The target is the pyridoxamine 5'-phosphate oxidase putative domain-containing protein from Chloroflexota.

Target sequence: MLNRLRERLTDLLAHQNVCIFSANEPGGASGGGVWAVPVRYHSHGLAVDCLVPRWADASFYLEQNPQVLLIIRSSDGVPLRWLQYRGRAHILPAPDWPELLPKEDAQTPPETRYLAVRIQPTRIDLIDEAKGWGVLESLEF

Starting nanobody (VHH), numbered sequentially along the chain: DVQLQESGGGLVQAGGSLRLSCAASGSTSSIFAMGWWRQAPGKEREFVARIDNQGSTLLADSVKGRFTISIDSAENTLALQMNRLKPEDTAVYYCFAYRFGEYWGQGTQVTVSS

Predicted starting complex, target first:
């Protein structure tokens, strides 16, 4: 039964390639700032590697608080399925760029434009609108 | 799909000013950020400036205080005002737009003579 949910989550992650990446801003004057950026990702089972643009200046935030939330939406849109993917972020010091960006434009090296950020999940909630209002199917780690 | 067209490049004497423009067309409603990179002869392309959809800006240290980035939402154009230009600013300037990855323009040449 949990194996079925795990398989469904793995499949949904593998069939999407974009998410909203959100993290905590340190020292927020309004009582806990949130920083967010749309990113591409690659999945490895239930873990994901996010391509976070360097101009978003996220490395300091992630080193202060590695807890992140990803919002991942099914591309088909009917019925809407989406994930609240909570996890801990780890900046990869030597990413496999050909795996992460295999069809990259050669004019600008990917390491100058992106941080590769691996997310280890702590909780994934699946929201499937076909299953009714307020229904969450959750996997905890 | 986003298409970008730069304009406003040219030749200018050191200490002078130029204003670059970048028009975005196509699927522009979901652009998260726009900006500029530049590539001098024999060098890697380097970041210059960006502005995000909240109006927040970031400029490279080498241009801070001299360049200003802005968006004219009425014309859907990105602008880079370049003041107190130095010969070291000589480069091809590329507009970029970011949605979930980058889209690039073809570039416009800026040449600053001494």
């Amino acid at each position: 039964m949990l194996n079925r949910l795990r398989e469904r989550l793995t499949d949904l992650l593998a069939h999407q390639n974009v998410c909203i990446f959100s993290a905590n801003e340190p020292g927020g004057a309004s009582g806990g700032g949130v920083w967010a950026v749309p990113v591409r990702y690659h999945s490895h089972g239930l873990a994901v590697d996010c391509l976070v643009p360097r101009w978003a200046d996220a490395s300091f935030y992630l080193e202060q608080n590695p807890q992140v939330l990803l919002i991942i939406r099914s591309s088909d849109g009917v019925p809407l399925r989406w994930l609240q993917y909570r996890g801990r972020a780890h900046i990869l010091p030597a990413p496999d760029w050909p795996e992460l960006l295999p069809k990259e434009d050669a004019q600008t090296p990917p390491e100058t434009r992106y941080l590769a950020v691996r997310i280890q999940p702590t909780r994934i909630d699946l929201i499937d609108e076909a299953k009714g209002w307020g229904v969450l199917e959750s996997l905890e780690f | 799909d986003v298409q970008l067209q730069e304009s406003g490049g040219g030749l200018v004497q050191a200490g002078g000013s130029l204003r670059l423009s970048c028009a975005a067309s196509g699927s522009t409603s979901s652009i998260f950020a726009m900006g500029w990179w530049r590539q001098a002869p024999g060098k890697e392309r380097e970041f210059v400036a960006r502005i995000d959809n909240q109006g927040s800006t970031l400029l490279a240290d080498s241009v801070k205080g001299r360049f200003t980035i802005s968006i004219d939402s009425a014309e859907n154009t990105l602008a880079l005002q370049m003041n107190r230009l130095k010969p070291e600013d000589t480069a091809v300037y590329y507009c970029f737009a970011y949605r979930f990855g980058e889209y690039w323009g073809q570039g416009t040449q800026v040449t600053v003579s001494s």

All structures and outcomes here are computed predictions, and none has been tested by experiment.

## Design 1: Y98T

Y98T, in the binder's CDR3, gives a large predicted loss against the starting design. The tyrosine lies against target P38, P53 and W55 and hydrogen-bonds to the backbone of P38. With threonine, the binder cannot be placed reliably, probably because so short a side chain cannot span these contacts.

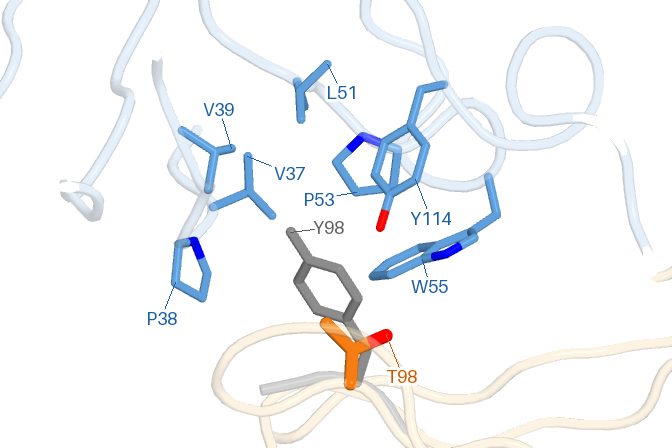
Y98T laid onto the earlier design's pose, with the old side chain gray, the new one orange and target residues, including P38, P53 and W55, blue. Dashes in these pictures mark polar contacts in a single prediction; a bond that most other predictions lack is treated as absent in the text.

## Design 2: Y98P

Y98P scores far below the running best, still the starting design, and its binding position is uncertain. Proline supplies neither the aromatic ring nor the hydroxyl of tyrosine. It also restricts the backbone, though the threonine result suggests that losing tyrosine is costly enough by itself.

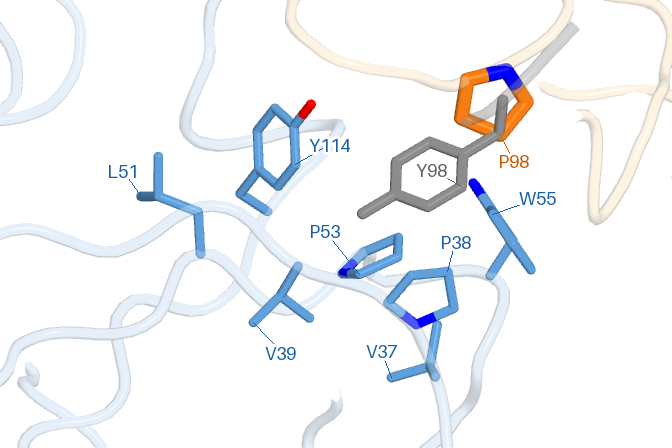
Y98P laid onto the earlier design's pose, near target P38, P53 and W55.

## Design 3: F100W

With F100W in CDR3, predicted binding is weaker than for the running best. The phenylalanine rests on a hydrophobic patch of target V18, I20, P38 and V39, while its backbone hydrogen-bonds to target R40. Tryptophan may be too bulky here, but the modelled complex is too uncertain to show this.

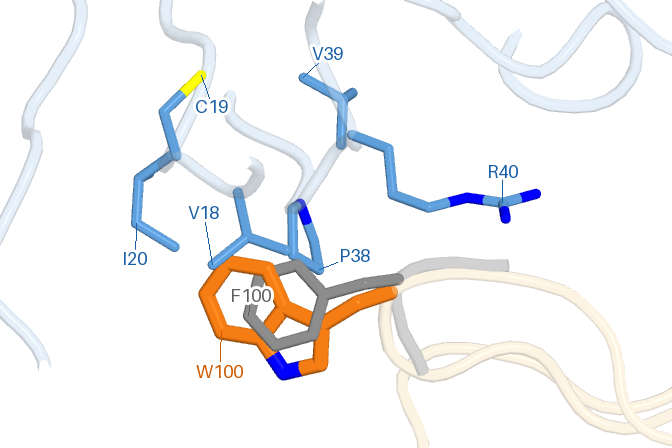
F100W with target V18, I20, P38, V39 and R40.

## Design 4: Y98M

Y98M is expected to reduce affinity sharply. Methionine is long and hydrophobic, yet it has no flat ring to set against target P38, P53 and W55, and no hydroxyl for the hydrogen bond. No dependable complex emerges, so hydrophobicity alone appears insufficient.

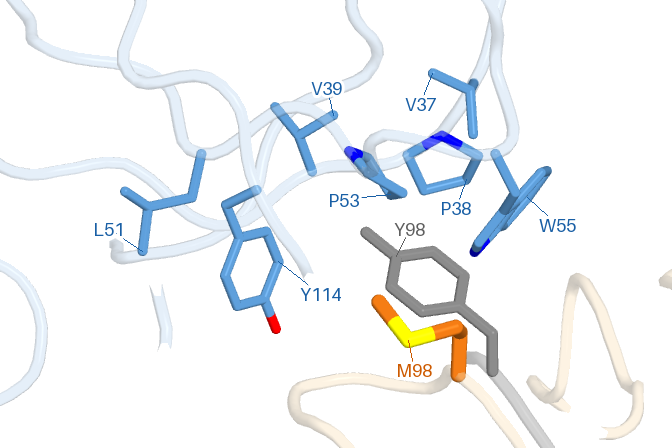
Y98M with target P38, P53 and W55.

## Design 5: L58K

The CDR2 replacement L58K brings a predicted gain. Leucine touches target W55, whereas lysine lies against target D57 and forms a salt bridge with it. Pairing with this acidic loop residue seems worth more than the hydrophobic contact. L58K is carried forward in the new running best.

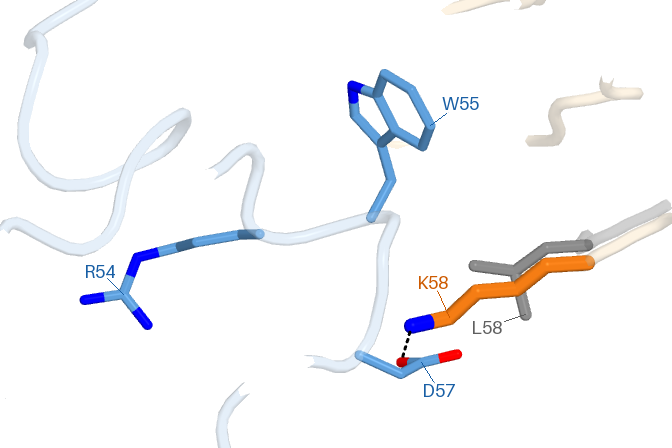
L58K with target R54, W55 and D57.

## Design 6: F32E

F32E, in CDR1, scores far below the running best. The phenylalanine covers target V37, P38 and W55, a largely nonpolar surface where burying a carboxylate would probably be costly. The glutamate design has no reliable placement, so its contacts are unknown.

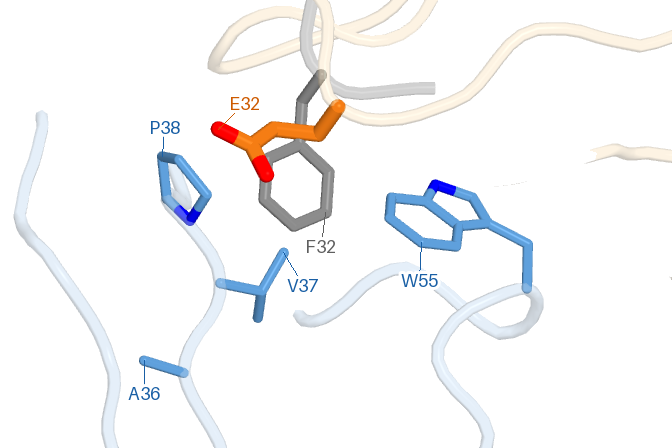
F32E with target A36, V37, P38 and W55.

## Design 7: K58H

K58H gives a predicted loss against the running best. Histidine still reaches target D57, but a hydrogen bond takes the place of the salt bridge. Since histidine is mostly uncharged at neutral pH, lysine's advantage over both it and leucine plausibly comes from positive charge. Binder K58 stays.

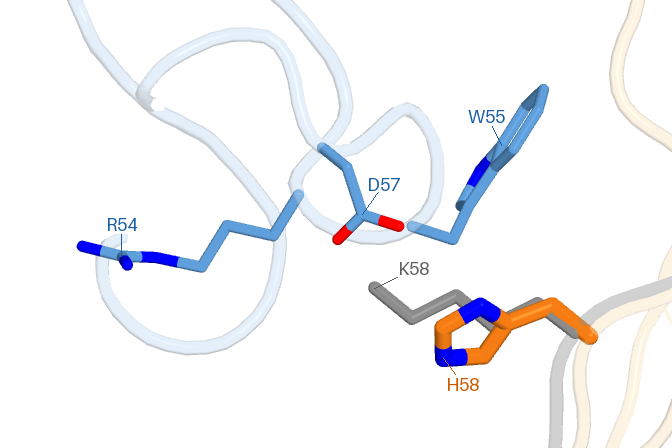
K58H with target R54, W55 and D57.

## Design 8: F32L

Predicted binding is much weaker with F32L. Leucine keeps the position nonpolar, yet the binder no longer docks convincingly. Taken with the glutamate result, this suggests that target V37, P38 and W55 call for the size and flat face of an aromatic ring.

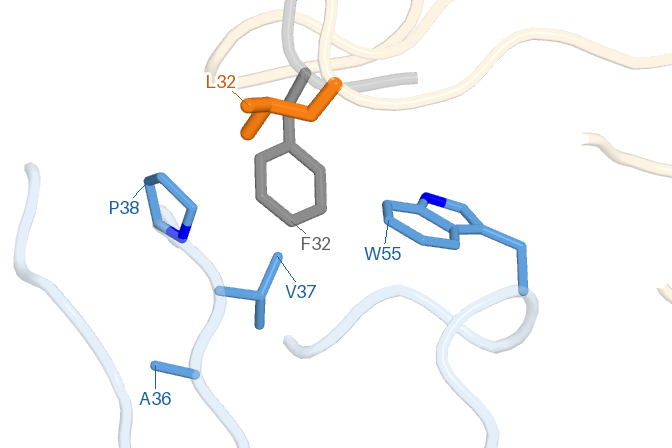
F32L with target A36, V37, P38 and W55.

## Design 9: Y98R

Y98R produces a large predicted loss, with no trustworthy binding arrangement. Arginine has reach and can donate hydrogen bonds, but it would put a flexible, charged group where tyrosine meets target P38, P53 and W55. The replacements at this position all remove both ring and hydroxyl, so they do not reveal which matters more.

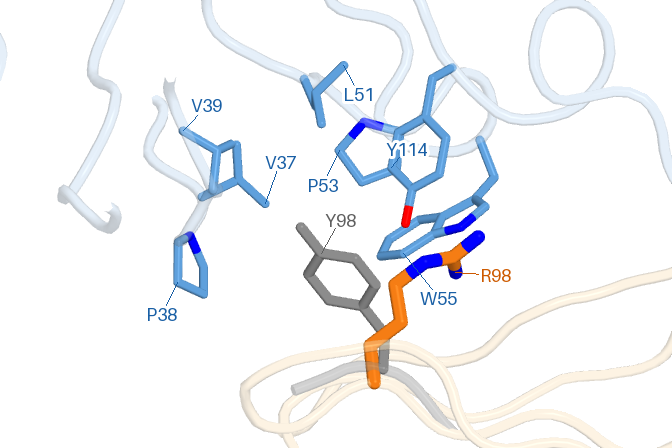
Y98R laid onto the earlier design's pose, near target P38, P53 and W55.

## Design 10: F96L

F96L, in CDR3, is expected to reduce affinity greatly. The phenylalanine's partner is target W55, and with leucine the binder's placement becomes uncertain. The ring may help enclose the tryptophan or support neighbouring binder side chains in a way the smaller leucine cannot.

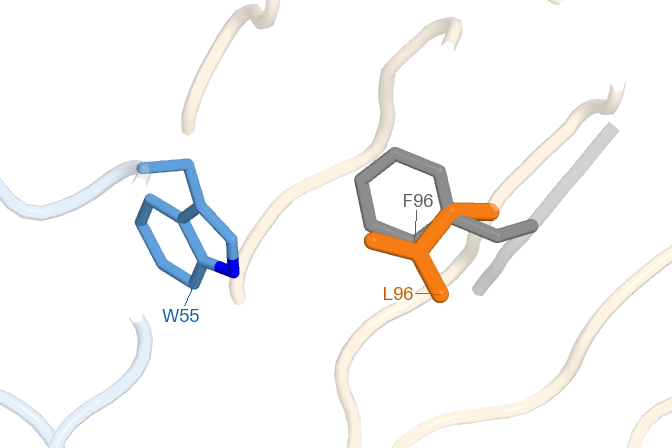
F96L with target W55.

## Design 11: F100V

F100V scores below the running best, in which the phenylalanine contacts target V18, P38 and V39. Valine keeps V18 and V39 but misses P38. Elsewhere, binder F47 loses touch with target W55, and binder E102 loses its hydrogen bond and packing with target Y114. The smaller side chain seems to underfill the patch and may shift the wider interface.

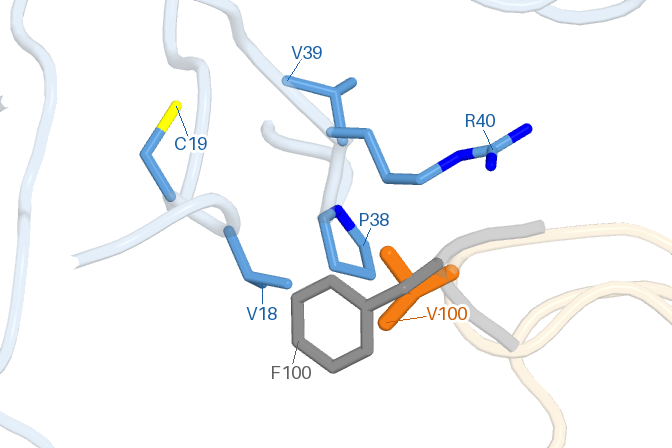
F100V with target V18, P38, V39 and R40.

## Design 12: G101R

With G101R in CDR3, predicted binding is stronger. Glycine only grazes target Y114, while arginine lies along target R40, which binder F100 now touches too. Two positive charges this close would normally repel, so charge pairing does not explain the result; the added packing may outweigh that cost. G101R joins L58K in the running best.

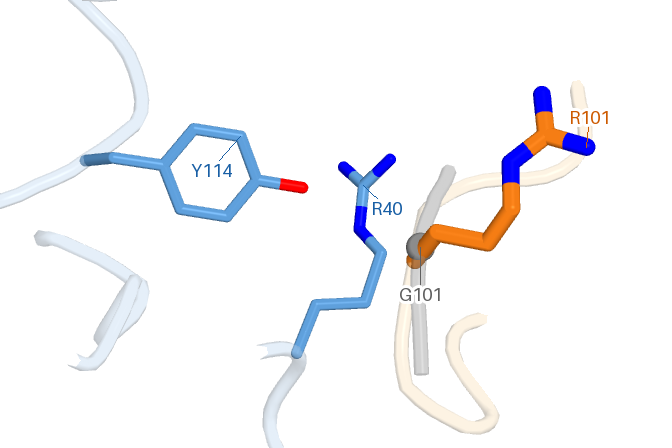
G101R with target R40 and Y114.

## Design 13: F100I

F100I brings a predicted loss. Isoleucine retains target V18 and P38 but gives up V39 and R40. Binder W37 gains contact with target T112, and binder R50 gains a salt bridge to target D57. However, binder F47 no longer rests against target W55, nor binder Y98 against target P38. With tryptophan and valine also scoring lower, phenylalanine appears to match this patch best in size and shape.

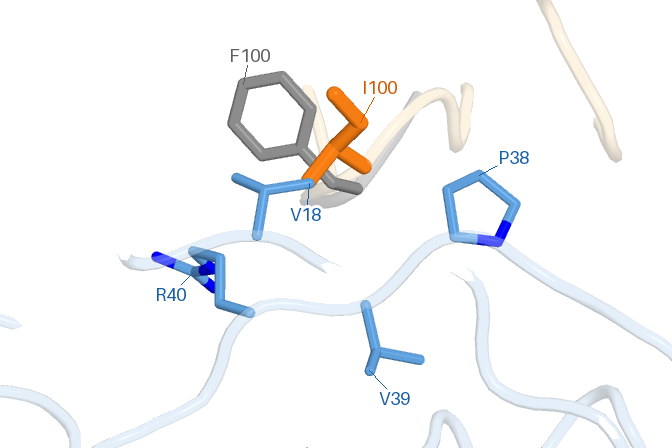
F100I with target V18, P38, V39 and R40.

## Design 14: Q54A

Q54A, in CDR2, leaves predicted binding about the same. Neither glutamine nor alanine makes a consistent contact with the target, which probably explains the indifference. The replacement is not carried forward.

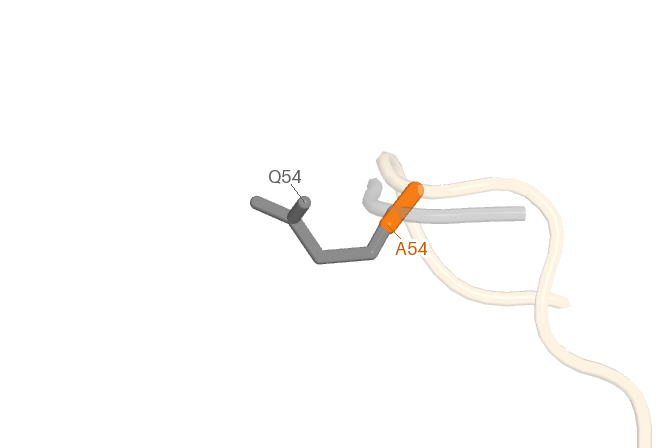
Q54A, with no target residue close enough to be drawn.

## Design 15: R99Y

The CDR3 replacement R99Y is expected to enhance affinity. Arginine only brushes target P38, whereas tyrosine settles against it, as aromatic rings often do with proline. Next door, binder F100 regains contact with target I20 and trades its packing against target R40 for a backbone hydrogen bond to that residue. Both the direct contact and a better-seated loop may contribute, and R99Y is kept.

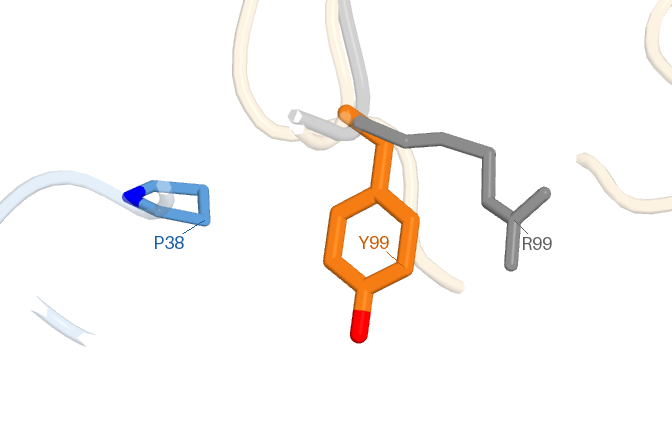
R99Y with target P38.

## The overall best

The best design carries L58K, R99Y and G101R. It scores far above the starting design, and its interface is predicted with confidence.

Final sequence: DVQLQESGGGLVQAGGSLRLSCAASGSTSSIFAMGWWRQAPGKEREFVARIDNQGSTKLADSVKGRFTISIDSAENTLALQMNRLKPEDTAVYYCFAYYFREYWGQGTQVTVSS

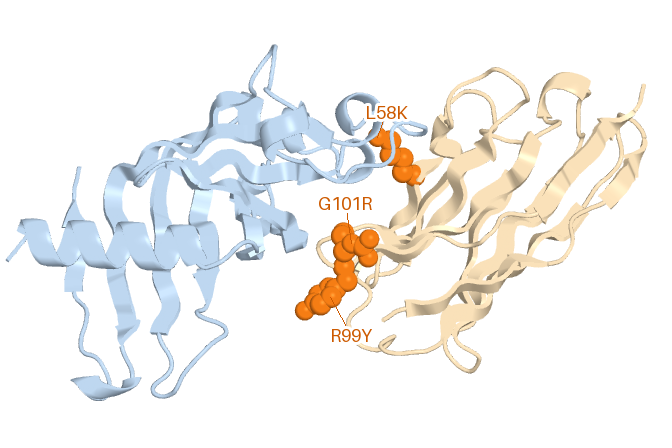
The whole final complex, with the target pale blue, the binder pale orange and the side chains changed by L58K, R99Y and G101R as orange spheres.

## What this target wants

The predictions favor aromatic side chains around target P38 and W55. Binder F32, F96 and Y98 appear to carry the interface, with Y98 also hydrogen-bonding to the target backbone, and binder Y99 adds another ring against target P38. At binder position 100, phenylalanine is the preferred fit for target V18, I20, P38 and V39.

Around this core, they favor lysine at binder position 58, paired with target D57, and arginine over glycine at 101, despite the like charge of target R40. The final model also has salt bridges from binder R50 to target D57 and from binder E102 to target R113, though no replacement tests their importance.

The predictions argue against nonaromatic replacements at binder positions 32, 96 and 98, even hydrophobic ones, against a larger ring or a smaller branched side chain at 100, and against giving up the positive charge at 58.